The chemical problem at this site is how to grip a cysteine-rich loop that offers mostly backbone and small, nonpolar side chains, while accommodating the lysines and arginines on either side. The target is the cysteine-rich KTR protein from Lachnoanaerobaculum, and the binder is an antibody Fv with a heavy chain (HC) and a light chain (LC). All structures and effects on binding are computed from a model of the interface, not measured.

Target sequence: MERKEENKIYSMPLLKNIGLQAVGKKGWKLTQCPVCGCKCFETPQARVLRDLKYVGMCTECMLRKRFCNKGVSNAN

Starting design: VH: QVQLVQSGAEVKKPGSSVKVSCKASGYTFRDHGIHWVRQAPGQGLEWIGWISLKYGMLEYNEKFKGKATITADESTNTAYMELSSLRSEDTAVYYCARQYTGFILDYWGQGTLVTVSS VL: DIQMTQSPSTLSASVGDRVTITCRSSQSLLLSDGISSLEWYQQKPGKAPKLLIYKASNLQSGVPARFSGSGSGTEFTLTISSLQPDDFATYYCFQGSDRPATFGQGTKVEVK

In silico complex, binder last:
């Protein structure tokens, strides 16, 4: 398992977990997770990583990807 | 060229089950999610759920939890949806669709008619 | 759940007509930078749906330029600038940013 893949991803907090009060927070951009489509926030730190061509996803998708990368079984 | 080819039409009795297949070609199967959408006769489209092998995602519309089971087999580039305890209101055309980024569904299978009759 | 309501349910039109279909969402689909998470699909009888427009206003590759999408937040419009014979179909709006993902009930565009 290449460690390079884990180092080239970043997470975005989900709207459903953070709440509506984060809408309009300076520097936070409400977007859609490219993996699952759910509303999440691109923070200023996440934007730097996106500009460096890191792959972004919401926190829930990142947790599931790490779970798969630790040898969770094949398809199905 | 991206193509999704579904299994043929099925006629089933109430209480039985059916497993619809969706064979993908023209792209790297694990890199894109597969969604399932149903359309009852003369009705609109209804999202059932989706699976992603790359991200370990399996998610259902609450309405279909316990009714539908979605799986995928990377070795055959095929997604499946099984419907259990069939009732007449499960009669519909069932589509699979490929996910592009987000929840954009860019390619669709031809549909599989499942008819449940007593 | 987000309800997607289309109007009209059925629309009779002739080739060459300008056709306008409206979709309203029960909650905002607005993202930052004025982008909204709304798709339009076309479905002909006996065929699978086909993606036309994504994120409210972006034309999918291979879709004729007579199709356009507009609107933001809760109210969206699909426009066909000059209806062609190939455009008689049912059109669905869709949102996938909130669970469950939902389609509008559809708008059938039929020959006058």
């Amino acid at each position: 398992m290449e460690r390079k893949e884990e180092n080239k991803i970043y997470s975005m907090p989900l709207l459903k977990n953070i709440g509506l009060q984060a809408v309009g927070k300076k520097g936070w951009k409400l977007t859609q997770c490219p993996v699952c489509g759910c509303k999440c926030f691109e923070t200023p730190q996440a934007r730097v990583l996106r500009d460096l061509k890191y792959v972004g996803m919401c926190t829930e998708c990142m947790l599931r990807k790490r779970f798969c990368n630790k040898g969770v079984s094949n398809a199905n | 060229q991206v193509q999704l080819v579904q299994s043929g039409a099925e006629v089933k009795k109430p209480g039985s089950s059916v497993k619809v297949s969706c064979k993908a070609s023209g792209y790297t199967f694990r890199d894109h999610g597969i969604h399932w959408v149903r359309q009852a006769p003369g009705q609109g489209l209804e999202w059932i759920g989706w699976i992603s092998l790359k991200y370990g995602m399996l998610e259902y519309n609450e309405k279909f939890k316990g009714k539908a089971t979605i799986t995928a087999d990377e070795s055959t580039n095929t997604a499946y949806m099984e419907l259990s305890s069939l009732r007449s209101e499960d009669t519909a055309v069932y589509y699979c669709a490929r996910q592009y980024t987000g929840f954009i569904l860019d390619y669709w299978g031809q549909g599989t008619l499942v008819t449940v009759s007593s | 759940d987000i309800q997607m309501t289309q109007s009209p349910s059925t629309l009779s039109a002739s080739v060459g007509d300008r056709v306008t279909i409206t979709c309203r969402s029960s909650q905002s689909l607005l993202l930052s930078d004025g982008i909204s998470s709304l798709e339009w699909y076309q479905q002909k009888p006996g065929k699978a749906p086909k993606l036309l427009i994504y994120k409210a206003s972006n034309l999918q590759s291979g879709v004729p330029a007579r199709f356009s999408g507009s609107g933001s937040g809760t109210e969206f419009t699909l426009t066909i600038s000059s209806l062609q014979p190939d455009d008689f179909a049912t059109y669905y709006c869709f949102q996938g940013s909130d669970r469950p993902a939902t389609f509008g009930q559809g708008t059938k565009v039929e020959v006058k």

Numbering runs sequentially along each chain, not by an antibody scheme. Each step modifies the incumbent, the best design so far, and is compared with it.

The first step changes K to H at LC position 55, where the CDR-L2 lysine grazes target Q32. The design ranks about level, so the incumbent stays. Histidine hydrogen-bonds to Q32, but HC G56 loses its backbone bond to target R64, which may offset the gain.

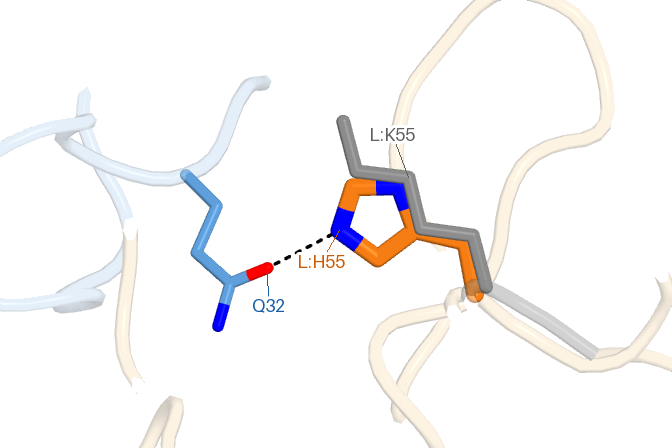
K to H at LC 55 beside target Q32; in close-ups the old side chain is gray, the new one orange and the target blue. Only one of the repeated predictions is pictured each time, with dashes for its possible hydrogen bonds; the text counts only contacts that most of the models share.

Next comes S to D at LC position 37, a CDR-L1 serine also at the fringe of target Q32. The change is predicted to impair binding severely and is dropped. The model cannot place the binder reliably, so any explanation is tentative: a carboxylate may be costly to bury here without a positive partner.

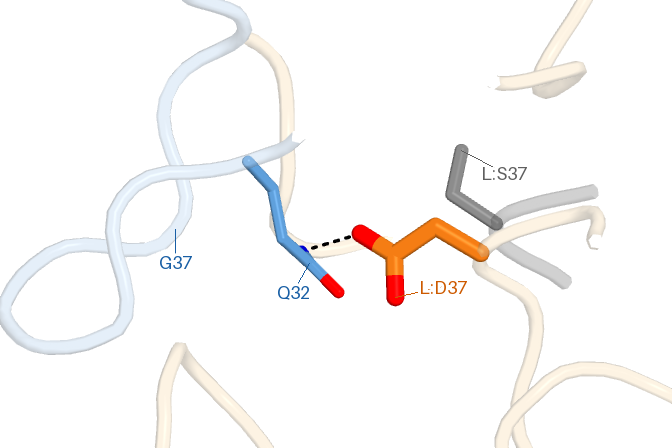
S to D at LC 37, with target Q32 and G37.

Step three changes L to Y at LC position 30, in CDR-L1, where leucine only brushes target L30. The ranking hardly moves, and the change is not kept. Tyrosine stays just as peripheral, and the HC G56 bond to target R64 again disappears.

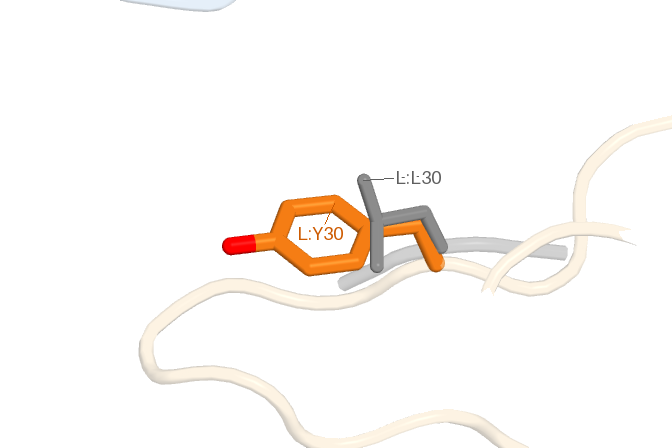
L to Y at LC 30, with no target residue near enough to draw.

Step four pairs L to E at that same LC position 30 with G to Y at LC position 96, a CDR-L3 glycine lightly touching target Q32, C36 and G37. The pair ranks far lower and is discarded. No dependable binding geometry emerges. A ring replacing glycine could crowd the cysteine loop, but the glutamate may also be responsible.

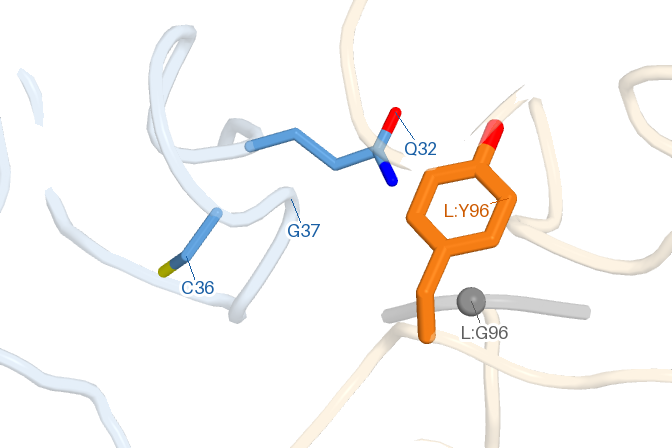
G to Y at LC 96, with target Q32, C36 and G37.

In CDR-L3, S to E at LC position 97 replaces a serine resting against target Q32 and K39. The modelled interaction gets weaker, and serine stays. Glutamate forms a salt bridge with K39, but LC D98 loses its own, and position 97 lets go of Q32. The longer side chain apparently displaces contacts instead of adding to them.

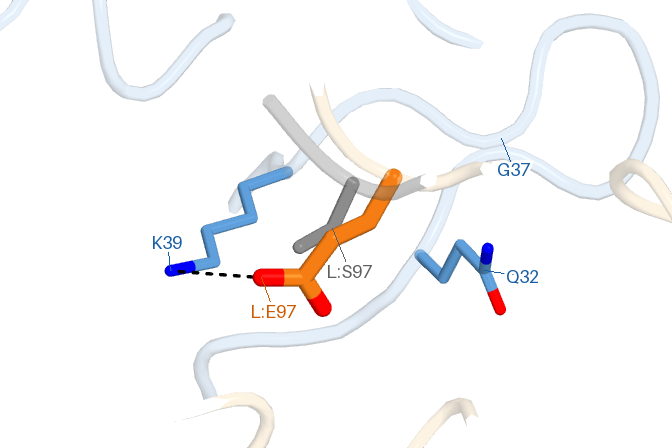
S to E at LC 97, with target Q32, G37 and K39.

The following step is F to W at HC position 103, whose CDR-H3 ring lies against target C36. It ranks lower and is set aside. Tryptophan hydrogen-bonds to the C36 backbone and touches both C36 and G37, so the contacts do not explain the loss.

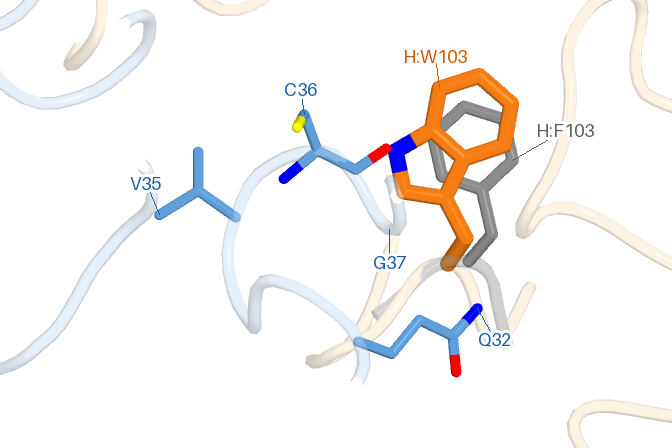
F to W at HC 103, with target Q32, V35, C36 and G37.

Step seven combines Q to K at HC position 99 with K to H at LC position 55. The CDR-H3 glutamine hydrogen-bonds to the backbone of target V35, and the LC lysine skims target Q32. Together the changes are predicted to improve binding, and both enter the incumbent. HC K99 bonds to the backbones of P34 and V35 and leans on V35, while LC H55 bonds to Q32. Lysine's ammonium group suits exposed carbonyl oxygens. Since histidine alone made little difference, the gain probably comes from the lysine or from the pairing.

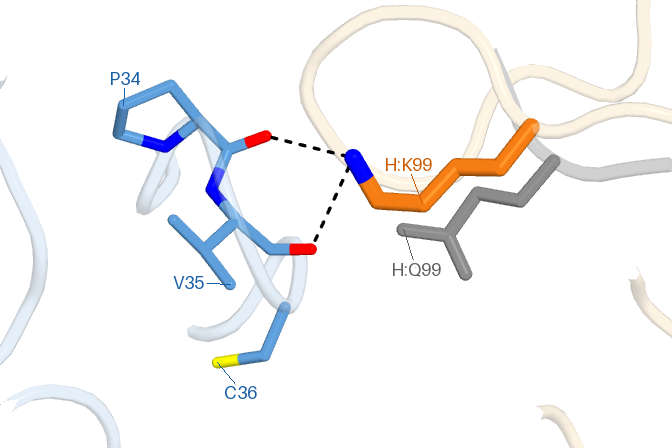
Q to K at HC 99, with target P34, V35 and C36.

In CDR-H2, S to E at HC position 52 alters a serine in marginal contact with target V72. The variant ranks lower and goes no further. Glutamate makes a salt bridge with target R64, but the binder sits differently, suggesting that the ion pair comes at the expense of the earlier fit.

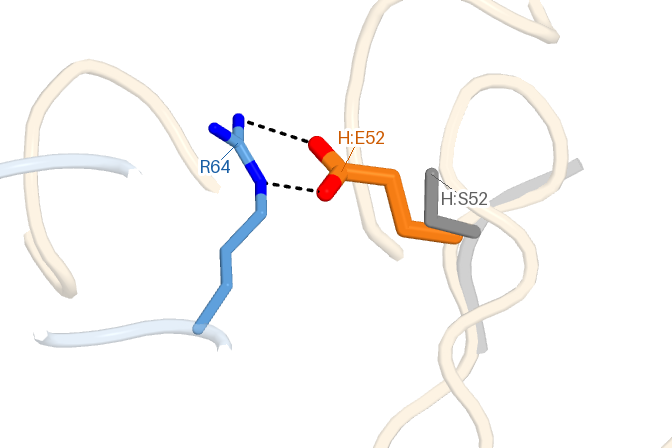
S to E at HC 52 near target R64, with the old binder laid onto the new pose.

Step nine tries S to N at LC position 97, where serine now rests on target K39. The modelled interaction becomes much weaker, and the incumbent stands. Asparagine still meets K39, as LC L31 now does, but the salt bridges from LC D33 to target K29 and LC D98 to K39 vanish, along with the LC H55 bond to Q32. Even modest extra bulk seems to unsettle the light chain.

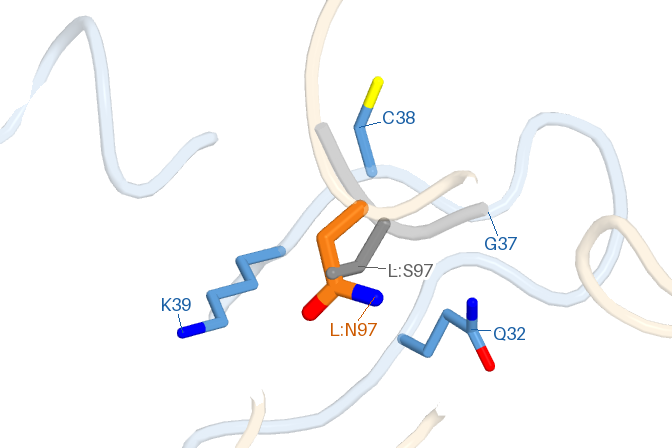
S to N at LC 97, with target Q32, G37, C38 and K39.

Step ten returns to L to Y at LC position 30, the leucine at the edge of target L30. On this background it ranks higher and is carried forward. Tyrosine still makes only glancing contact, and LC S32 stops packing against target L30, so the contacts offer no explanation. The effect may depend on the changes kept since step three.

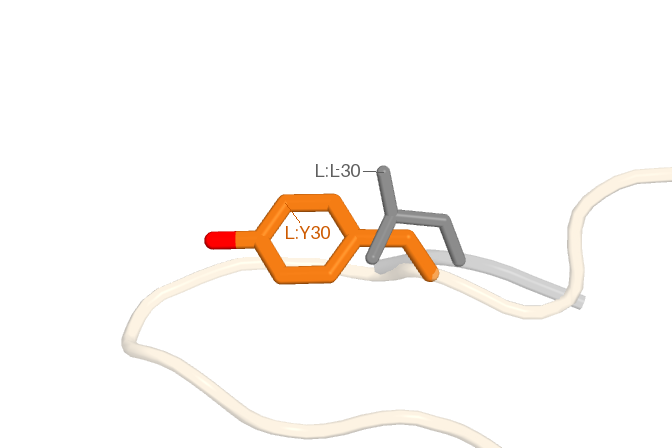
L to Y at LC 30, with no target residue within drawing range.

The next step joins Y to P at HC position 55 with L to G at LC position 29. The CDR-H2 tyrosine covers target V35, M57 and K65; the CDR-L1 leucine grazes target K39. Predicted binding is impaired, and neither is kept. The binder shifts, with proline meeting target V55 instead of V35 and glycine making no lasting contact. HC R30 gains a salt bridge to target E5, but HC W50 leaves C36, HC K99 loses its bond to V35, and LC S28 its bond to K39. Either the missing ring or a looser CDR-L1 could be the cause.

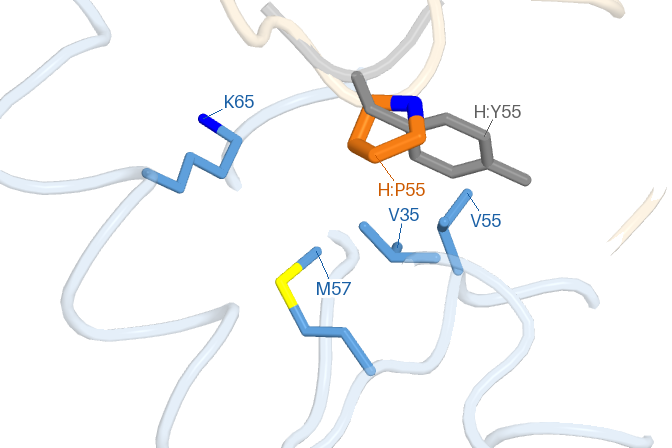
Y to P at HC 55, with target V35, V55, M57 and K65 and the old binder laid onto the new pose.

G to A at HC position 102 modifies a CDR-H3 glycine bonded backbone to backbone with target P34. Predicted binding is essentially unchanged, so glycine remains. Alanine preserves the bond and touches target Q32, while HC L58 reaches target A75 and N76. A methyl group evidently fits, with no clear benefit.

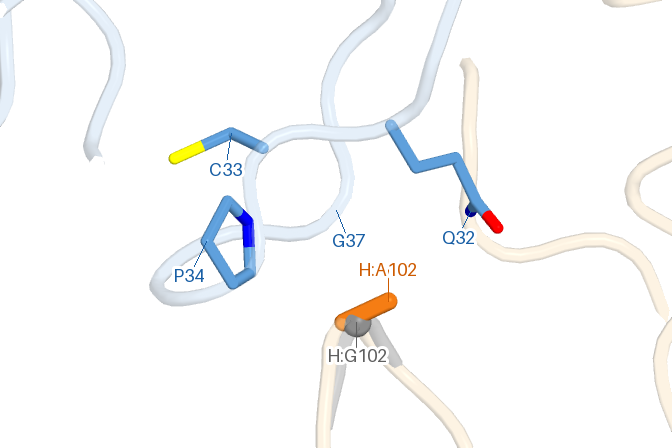
G to A at HC 102, with target Q32, C33, P34 and G37.

Step thirteen makes S to H at LC position 97, again replacing the serine against target K39. The design ranks far lower and is rejected. Histidine keeps that contact, but LC S28 loses its backbone bond to K39 and LC H55 its bond to Q32. Crowding is again a plausible reason.

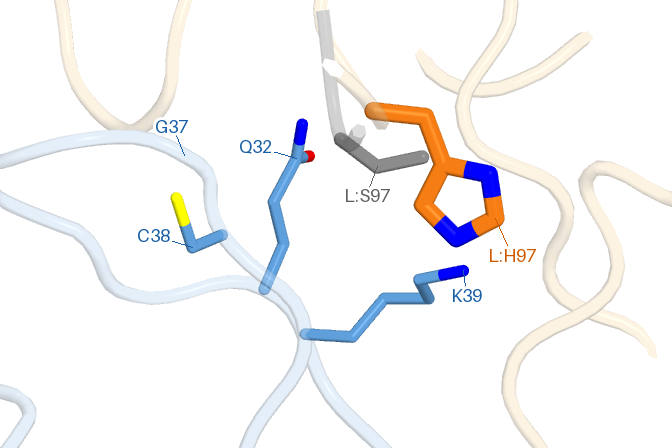
S to H at LC 97, with target Q32, G37, C38 and K39.

Then S to R at LC position 97 accompanies D to S at LC position 98, replacing both the serine against target K39 and the aspartate paired with it. The modelled interaction weakens sharply, and both are dropped. The binder's placement becomes uncertain. The pair adds bulk and positive charge near a lysine while removing its counter-charge, though these effects cannot be separated.

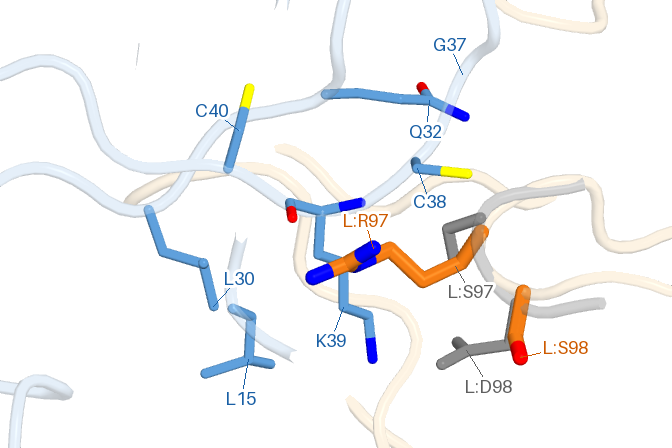
S to R at LC 97 and D to S at LC 98, laid onto the earlier pose, with target residues including Q32 and K39.

K to Y at HC position 54 exchanges a CDR-H2 lysine that only skirts target K65. The two designs rank about equally, and lysine is retained. Tyrosine finds no consistent partner, suggesting that this side chain contributes little.

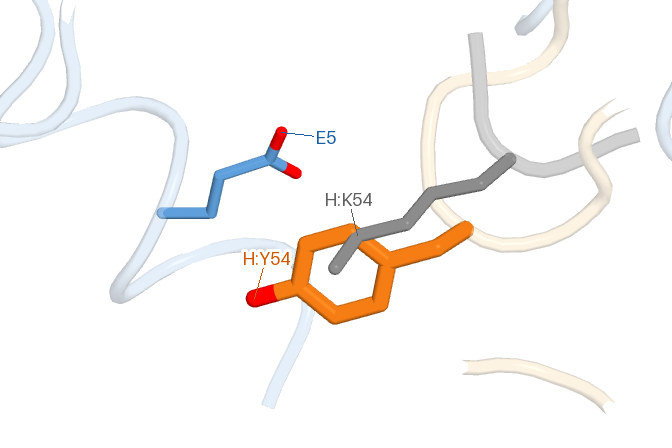
K to Y at HC 54, with target E5.

Nearby, M to L at HC position 57 swaps a methionine lying along target R64. This is predicted to improve binding and becomes the incumbent. Leucine keeps the contact, HC Y55 gains a backbone-to-backbone bond with target R66, the HC L58 backbone bonds to R64, and LC L31 reaches target Q32. The shorter, branched side chain may let CDR-H2 settle closer.

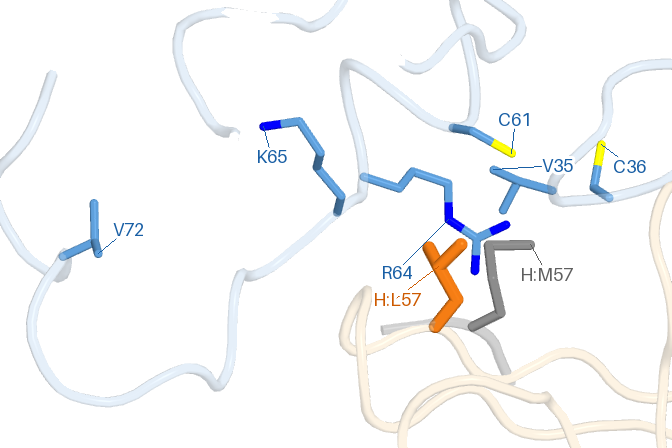
M to L at HC 57, with target residues including C61, R64 and K65.

Step seventeen changes R to I at LC position 99, a CDR-L3 arginine that bonds to the backbone of target C36 and touches C38. It ranks lower, so arginine stays. Isoleucine makes no stable contact, LC D98 loses its bridge to target K39, and HC F103 leaves G37, although HC E59 gains a bridge to R64. Isoleucine probably lacks the reach, and its side chain cannot donate a hydrogen bond.

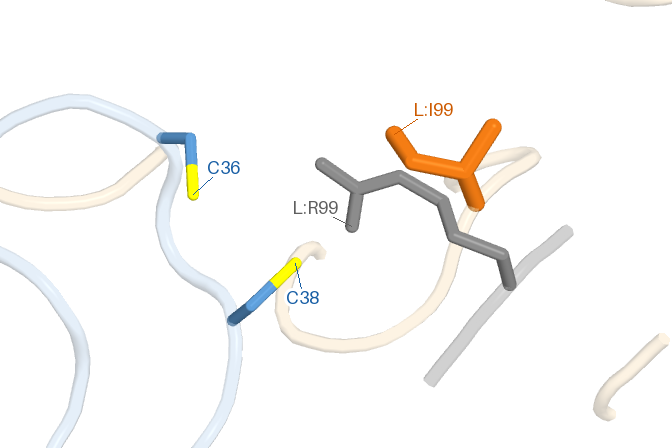
R to I at LC 99, with target C36 and C38.

The best design overall carries Q to K at HC position 99, M to L at HC position 57, L to Y at LC position 30 and K to H at LC position 55. It ranks far higher than the start, with a confidently predicted interface.

Final design: VH: QVQLVQSGAEVKKPGSSVKVSCKASGYTFRDHGIHWVRQAPGQGLEWIGWISLKYGLLEYNEKFKGKATITADESTNTAYMELSSLRSEDTAVYYCARKYTGFILDYWGQGTLVTVSS VL: DIQMTQSPSTLSASVGDRVTITCRSSQSLYLSDGISSLEWYQQKPGKAPKLLIYHASNLQSGVPARFSGSGSGTEFTLTISSLQPDDFATYYCFQGSDRPATFGQGTKVEVK

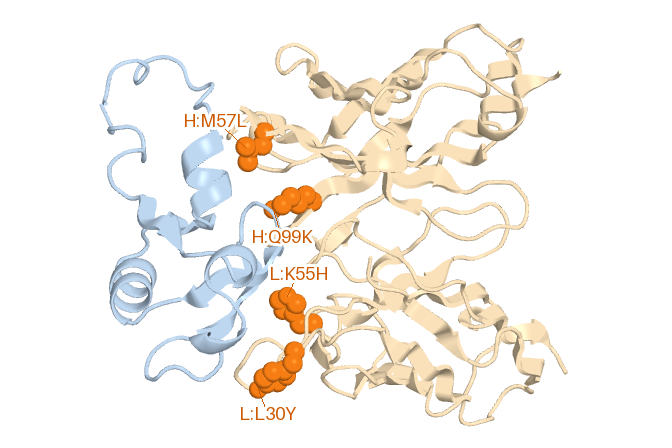
The final complex, with the target pale blue, the binder pale orange and side chains that differ from the start as orange spheres.

The predictions favor meeting the backbone of target P34 to C36 with long hydrogen-bond donors, HC K99 and LC R99, and with the backbone of a small residue at HC 102. Aromatic HC W50, Y55 and F103 cover the nonpolar surface around target V35 and C36. Leucine at HC 57 suits target R64, with neighboring backbone bonding to R64 and R66. On the light chain, D33 and D98 balance target K29 and K39, L31 lies across target L30 to Q32, and H55 bonds to Q32. Tyrosine at LC 30 is favored only in the later background.

The predictions argue against enlarging LC S97, placing acids at LC 37 or HC 52, and putting tryptophan at HC 103 or isoleucine at LC 99. Despite the site's positive charge, a new salt bridge appears to be a poor trade when it displaces existing contacts or moves the binder.